The starting design was a nanobody modelled against ribosome-binding factor A from Rikenellaceae, with its CDR2 and CDR3 laid across the target's β-sheet and reaching a neighbouring helix. All structures and binding effects described here were computed, not measured.

Target sequence: METTRQQKIAKQIQRDMAEIFQKEGAEIVRGVLVTVTAVRVSPDFSYAKIYVSVFPFEQNAAVMATLEQHNWFLRRALGQRIRNQLKTVPEIQFFLDDSLEYIEQIDRAMHREE

Starting nanobody: EVQLVESGGGLVQPGGSLRLSCAASGFTFSRSNMGWFRQAPGQEREFVALISSSGKFTDYSDSARGRFTISRDNAKNTVYLQMNSLKPEDTGVYFCAAGGKFSTSNERYYEYWGQGTQVTVSS

Folding the sequences together gives this model.
């Protein structure tokens, strides 16, 4: 169960990561839309799980691999924005949120009459 | 040839424990994210747990969180699933999966799969 402080910090990280992608991540997310859909932080704030969706969906694997390859840069950028609110910058891990892709697959199955 | 061989399944009473093992060969195990999935009869295969290549990051399905622990031993090329407080709804075939370059619960991004080991939780 997340505390109020965990929820507040998660919301801040979500906003900060979105800004990082927009302002500092052009080479990493070029030509795709990356949305931070949720963030969960550990009770001691040492870890943050950052859930992202990617559009177009065909880019899921490539973009997610690129995010992990640039993990250090993205964590460092997060640290510049959040250092005054946390004693240490959390380690981060990106997770694919493919809920929109799942909805599209259901839609395709409903159109099997072709 | 990549091979993933699960073991450790069996019949256990509710509340019991099992430890599954998955021996891996044919790829660079230490660079691969690993996952456990399960499938009950008549159900779609579902995510149970994942562990990053370094072993530092894990994630669990809601049903597994707090009861199951995924771990890995890169020296033995083996991933484990410790299952405690087992329930009848945990019954199914458990599959080890490998090959993802990022953390995901979506089975489509796992390239290699084992044959599965049966876990049955029944009185």
């Amino acid at each position: 169960m997340e505390t109020t402080r965990q929820q507040k910090i998660a919301k801040q990280i979500q906003r900060d990561m979105a800004e990082i992608f927009q302002k500092e991540g052009a080479e990493i997310v070029r030509g795709v839309l990356v949305t931070v859909t949720a963030v969960r932080v550990s009770p001691d704030f040492s870890y943050a799980k950052i859930y992202v969706s990617v559009f177009p969906f065909e880019q899921n694997a490539a973009v997610m691999a690129t995010l992990e390859q640039h993990n250090w840069f993205l964590r460092r950028a997060l640290g510049q924005r959040i250092r005054n609110q946390l004693k240490t910058v959390p380690e981060i891990q990106f997770f694919l949120d493919d809920s929109l892709e799942y909805i599209e697959q259901i839609d395709r199955a409903m159109h099997r009459e072709e | 040839e990549v091979q993933l061989v699960e073991s450790g399944g069996g019949l256990v009473q509710p509340g019991g424990s099992l430890r599954l093992s998955c021996a891996a060969s044919g790829f660079t195990f230490s660079r691969s994210n690993m996952g456990w999935f399960r499938q009950a009869p008549g159900q779609e295969r579902e995510f149970v747990a994942l562990i990053s290549s370094s072993g530092k990051f894990t994630d669990y399905s809601d049903s597994a969180r707090g009861r199951f622990t995924i771990s890995r031993d890169n020296a033995k090329n083996t991933v484990y699933l410790q299952m405690n407080s087992l329930k009848p709804e945990d019954t199914g075939v458990y599959f080890c999966a490998a090959g993802g370059k990022f953390s995901t619960s979506n089975e489509r991004y796992y390239e290699y799969w084992g044959q599965g080991t049966q876990v049955t939780v029944s009185s």

Residues are numbered sequentially along each chain, without an antibody scheme. In CDR2, L50 rested on target F95, K56 formed a salt bridge with target E91, and F57 covered target Y47, E91, I92 and Q93. Target K49 had a hydrogen bond to the backbone of binder T58 and a salt bridge with binder D59, but lay near the like charge of framework R65. From CDR3, F102 and Y109 touched the helix and target L96, while S103, N106 and R108 made polar contacts with target Q93, D98 and E101, respectively. Each variant was made from the best design so far and compared with it.

The CDR3 substitution N106H was predicted to weaken binding. Asparagine had formed a hydrogen bond with D98 in a target loop, and with histidine the nanobody could not be placed reliably. Histidine can also donate a hydrogen bond, but its ring may have presented the donor at an unsuitable angle.

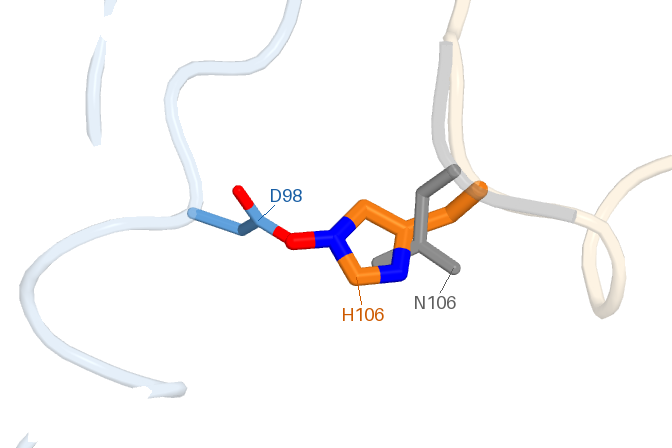
N106H beside target D98, with the old side chain in gray, the new one in orange and target residues in blue. Each close-up shows one of several predicted models, with close polar atoms joined by dashes; the text counts only contacts that most of the models share.

S103R, also in CDR3, brought a predicted loss. Serine had hydrogen-bonded to target Q93 and lain against both Q93 and F95, whereas the arginine variant had no dependable bound arrangement. A long, charged side chain was perhaps hard to accommodate so close to the sheet.

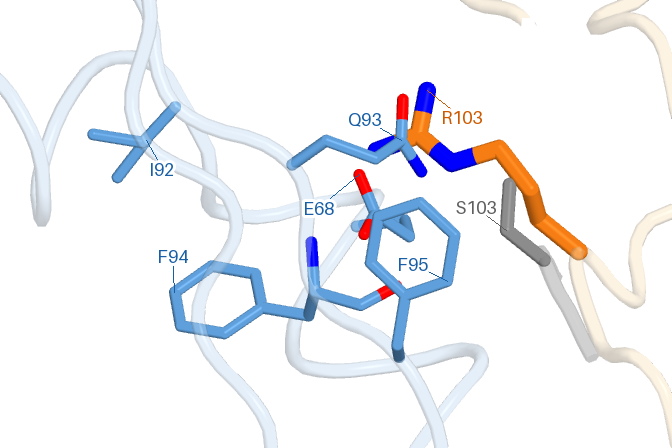
S103R laid onto the earlier design's pose, near target E68, Q93, F94 and F95.

With D59Y in CDR2, the nanobody was less likely to bind, by the model. Aspartate had paired with target K49, hydrogen-bonded to Y51 and touched F95. Tyrosine removed the charge and added a bulky ring, either of which might explain why no convincing complex emerged.

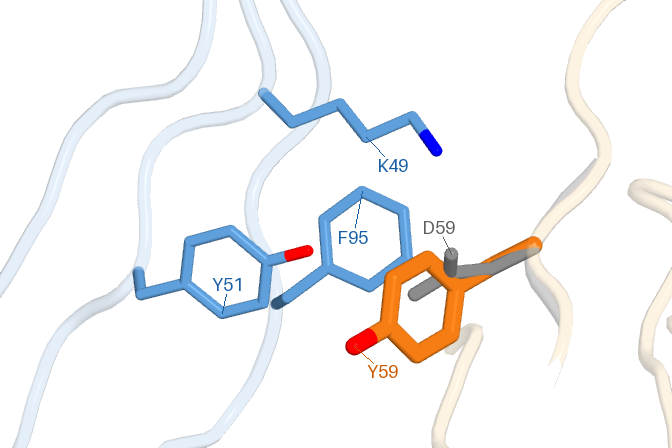
D59Y superimposed on the earlier design's pose, with target K49, Y51 and F95.

Trimming a CDR2 side chain with L50A was predicted to diminish binding. Leucine had leaned on target F95, which alanine's methyl group was probably too short to reach. The variant's position on the target was uncertain.

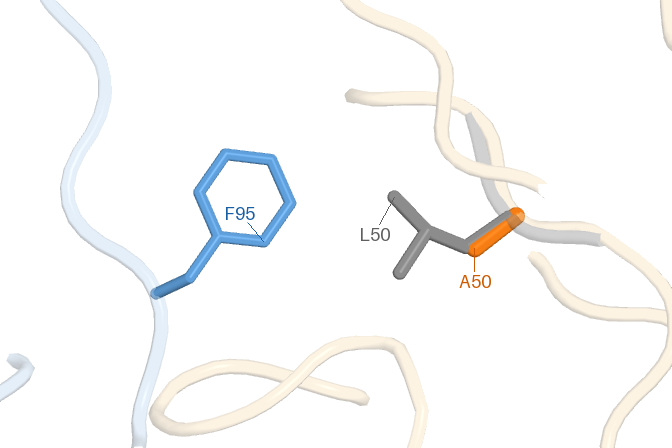
L50A and target F95, with the variant placed on the earlier design's pose.

L50V likewise gave a predicted loss, again without a trustworthy placement. Valine offers more hydrocarbon than alanine but is still shorter than leucine, which suggested that contact with target F95 required reach as well as nonpolar character. The starting design remained the best design so far.

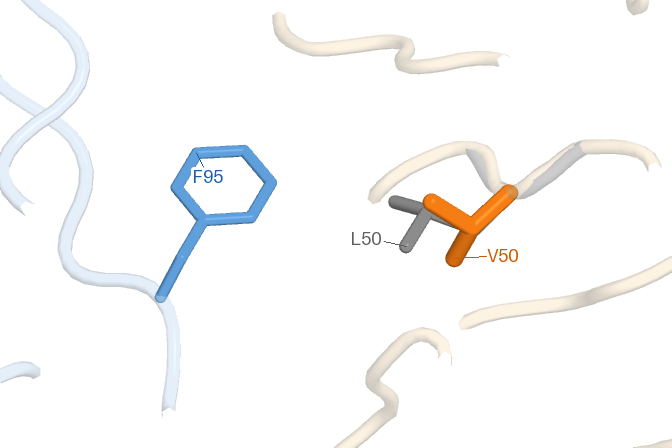
L50V overlaid on the earlier design's pose, next to target F95.

In CDR3, F102M left predicted binding about the same. Phenylalanine had spanned A61 and M64 of the target helix and L96 of a strand. Methionine kept only the helix contacts, while binder Y109 gained packing against target N60. A long, flexible nonpolar chain thus seemed an adequate stand-in for the ring, but it was not carried forward.

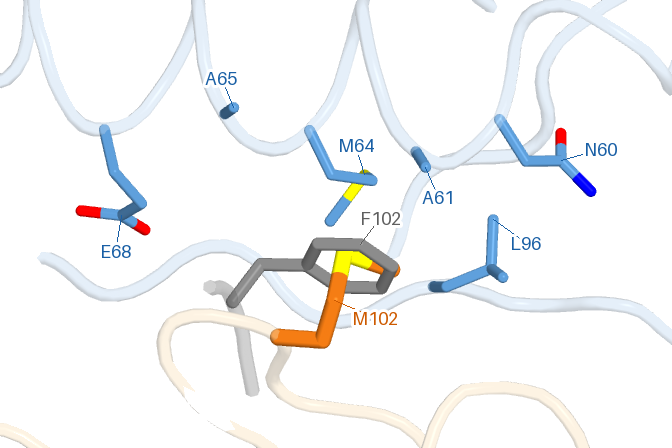
F102M among target N60, A61, M64 and L96.

Y109R, further along CDR3, was predicted to weaken binding. Tyrosine had combined a hydrogen bond to target N60 with packing on A61 and L96. Arginine was probably a poor replacement for an aromatic ring on that nonpolar patch, and the variant settled into no clear binding mode.

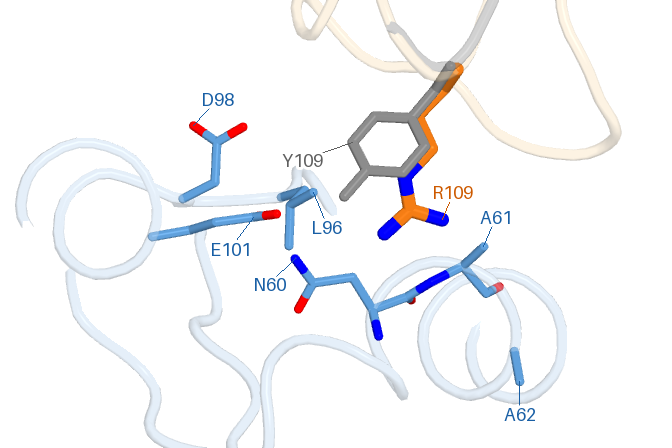
Y109R laid onto the earlier design's pose, near target N60, A61, L96 and D98.

The paired CDR3 substitutions S105R and R108Q produced a large predicted gain. The contacts did not readily explain it. Binder position 105 had no persistent target partner before or after, and glutamine at 108 gave up the salt bridge to target E101. Elsewhere, binder S103 lost its hydrogen bond to target Q93, and binder R65 no longer sat near the like charge of target K49. The loop may have adopted a more favorable shape, but neither substitution could be credited alone. Both were carried forward.

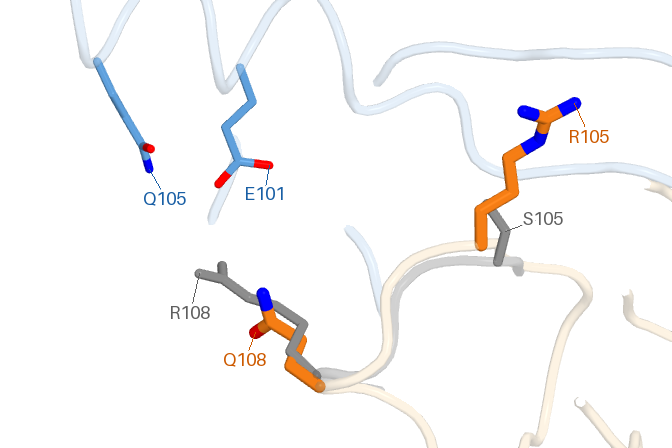
S105R and R108Q, shown with target E101 and Q105.

On that background, S103M was predicted to strengthen binding. Serine now touched target F95 and shared a backbone-to-backbone hydrogen bond with L96. Methionine preserved both and added contact with Q93, plausibly because its flexible chain could spread over the strand. The gain came even though binder R65 returned to the vicinity of target K49 and binder L50 largely lost touch with target F95. This variant became the best design so far.

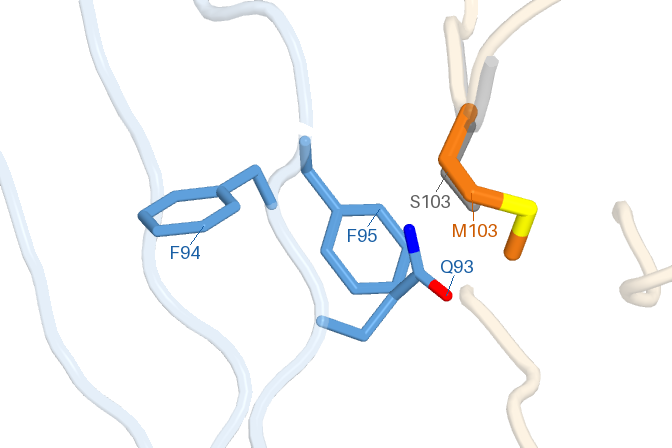
S103M against target Q93, F94 and F95.

L50I was predicted to boost binding further and was also kept. Where leucine had come to merely graze target F95, isoleucine packed against it. Binder K56 meanwhile stopped resting on target E91 but retained the salt bridge. Taken with the losses for alanine and valine, this suggested that position 50 needed leucine's bulk, and that here isoleucine's different branching delivered it better.

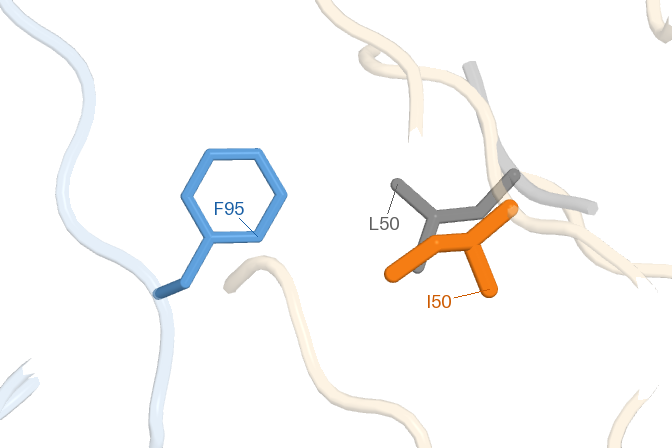
L50I beside target F95.

Combining D59P in CDR2 with N106I in CDR3 caused a large predicted loss, and no reliable complex was obtained. Aspartate had hydrogen-bonded to target Y51 and lain against Y51 and F95, while asparagine had hydrogen-bonded to target D98. Neither new side chain could make such bonds, and proline may also have strained the backbone. Their shares in the loss could not be separated.

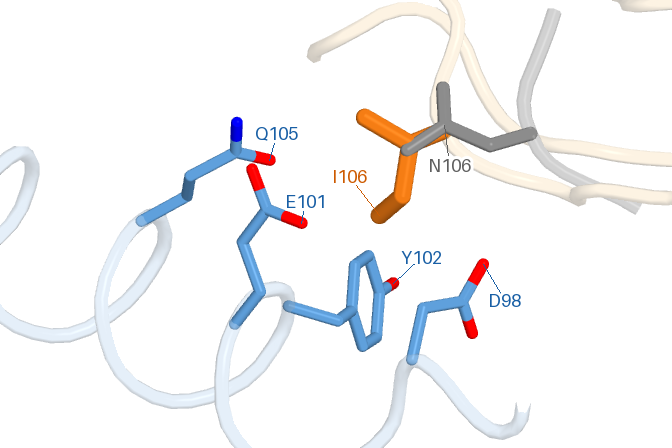
N106I from the paired variant, with target D98, E101, Y102 and Q105.

M103F was predicted to weaken binding greatly. Methionine had lain over target Q93 and F95 while its backbone bonded to L96, but the phenylalanine variant found no secure seat. Both side chains are nonpolar, so the difficulty was probably shape, since a broad, rigid ring cannot bend to follow a surface.

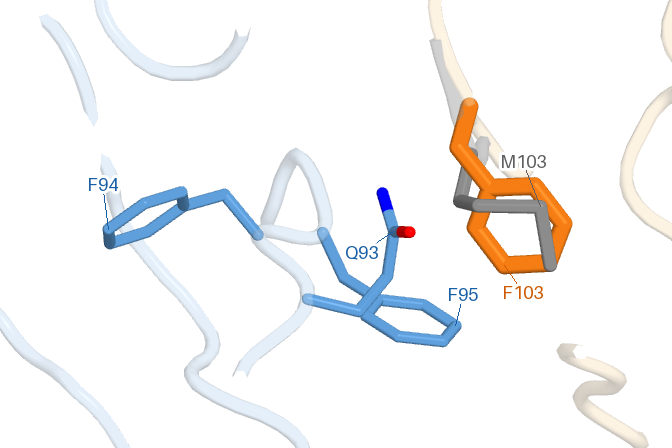
M103F next to target Q93, F94 and F95.

N106K made the nanobody less likely to bind, by the model. A lysine next to target D98 might be expected to form a salt bridge, but it only rested against that residue, and asparagine's hydrogen bond was gone. As with histidine earlier, the likely reason was that the short amide fitted the local geometry better.

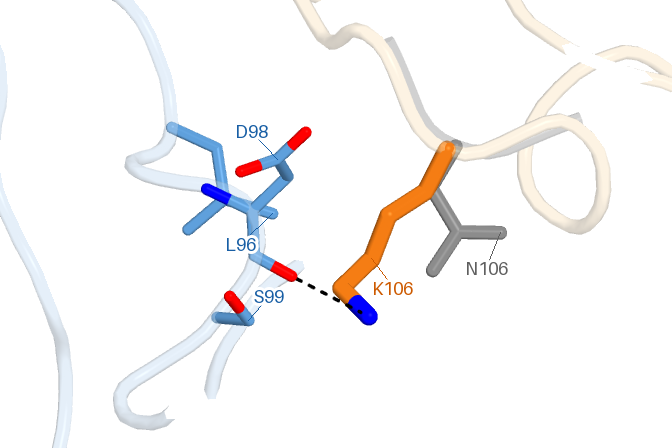
N106K near target L96, D98 and S99.

The CDR2 substitution K56R had no appreciable predicted effect. Arginine maintained lysine's salt bridge with target E91 and also lay against that residue. The extra contact apparently counted for little, and lysine was retained.

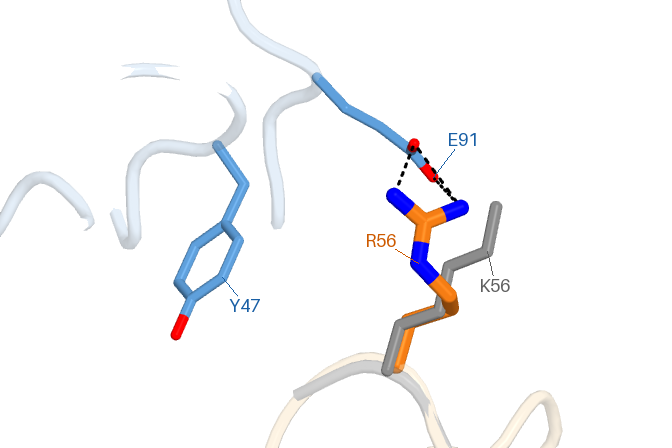
K56R alongside target Y47 and E91.

M103T was predicted to diminish binding sharply. Yet threonine, like methionine, lay against target Q93 and F95 and kept the backbone hydrogen bond with L96, and it even added a hydrogen bond to the backbone of F94. These contacts did not account for the loss. Possibly a short polar side chain covered the strand less fully, which would also fit methionine's advantage over serine.

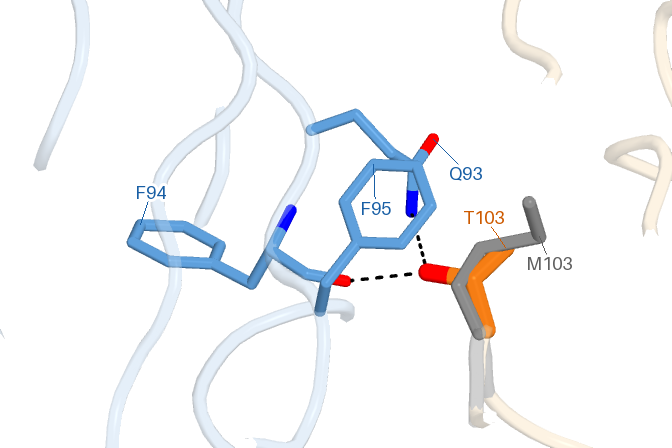
M103T facing target Q93, F94 and F95.

F102D together with M103S brought a large predicted loss and left the binding mode unresolved. The pair removed the ring that had contacted target A61, M64 and L96 and the methionine that had covered Q93 and F95. A carboxylate on a nonpolar patch was probably costly, and serine had already trailed methionine, but this variant could not apportion the effect.

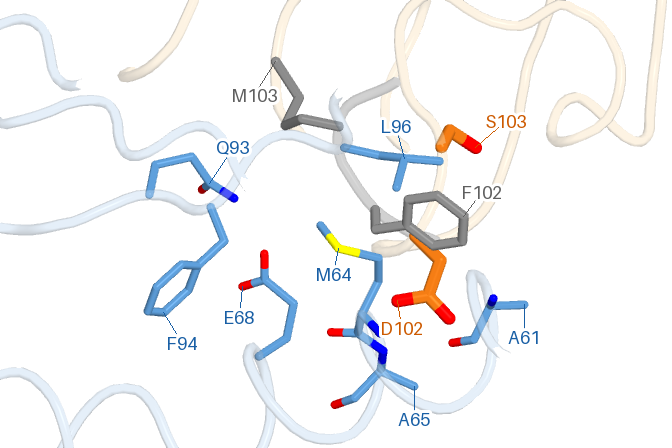
F102D and M103S laid onto the earlier design's pose, near target A61, M64, Q93 and L96.

With K56L, predicted binding was essentially unchanged. Leucine gave up the salt bridge to target E91 and made no lasting contact in its place. Together with the arginine result, this implied that the charge pair contributed little, perhaps because water competed for both partners. The substitution was not adopted.

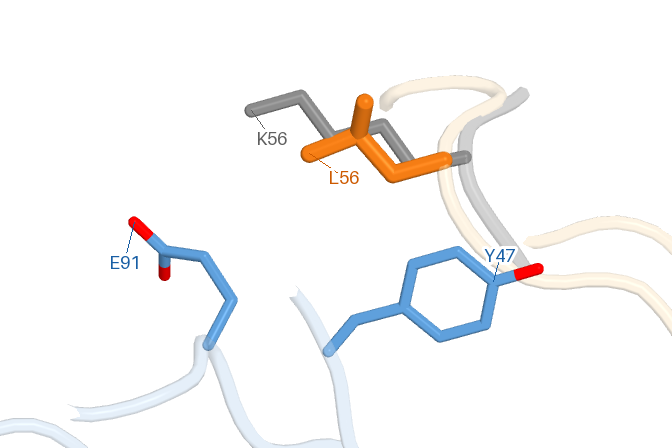
K56L with target Y47 and E91.

F102L made the nanobody far less likely to bind, by the model. Leucine touched target M64 but, unlike phenylalanine, missed A61 and L96. In CDR2, I50 also lost its packing against target F95, and D59 its packing against target Y51. Since methionine had been tolerated in an earlier background, leucine probably lacked the reach to keep the nanobody seated.

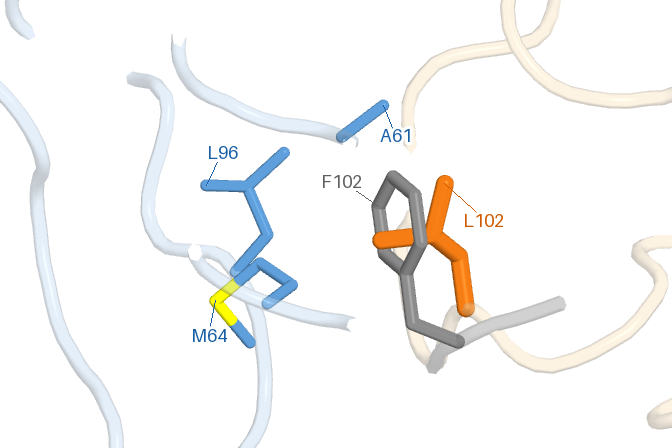
F102L among target A61, M64 and L96.

The best design overall carried L50I, S103M, S105R and R108Q. It showed a large predicted gain over the start, and its interface was modelled with confidence.

Final nanobody: EVQLVESGGGLVQPGGSLRLSCAASGFTFSRSNMGWFRQAPGQEREFVAIISSSGKFTDYSDSARGRFTISRDNAKNTVYLQMNSLKPEDTGVYFCAAGGKFMTRNEQYYEYWGQGTQVTVSS

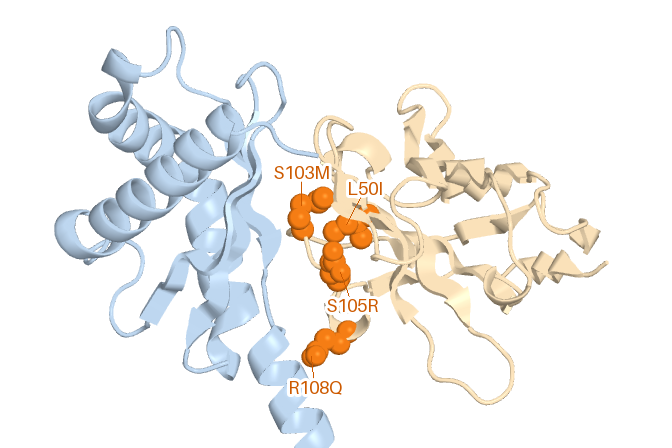
The whole final complex, with the target in pale blue, the binder in pale orange and the side chains that differ from the start as orange spheres.

Against this target, the predictions favor a binder that covers the strand bearing Q93, F95 and L96, and the adjoining helix, with well-fitted nonpolar side chains. That means isoleucine at binder position 50, flexible methionine at 103, and phenylalanine or possibly methionine at 102, with binder F57 lying further across the sheet. Around this core they favor hydrogen bonds from binder D59, N106 and Y109 to target Y51, D98 and N60, respectively. They also favor binder R105 and Q108 as a pair, although neither held a steady contact, while position 56 can do without its salt bridge. The choices to avoid are shorter side chains at 50, leucine and probably an acid at 102, charged, aromatic or small polar residues at 103, and replacements that sacrifice the surrounding hydrogen bonds.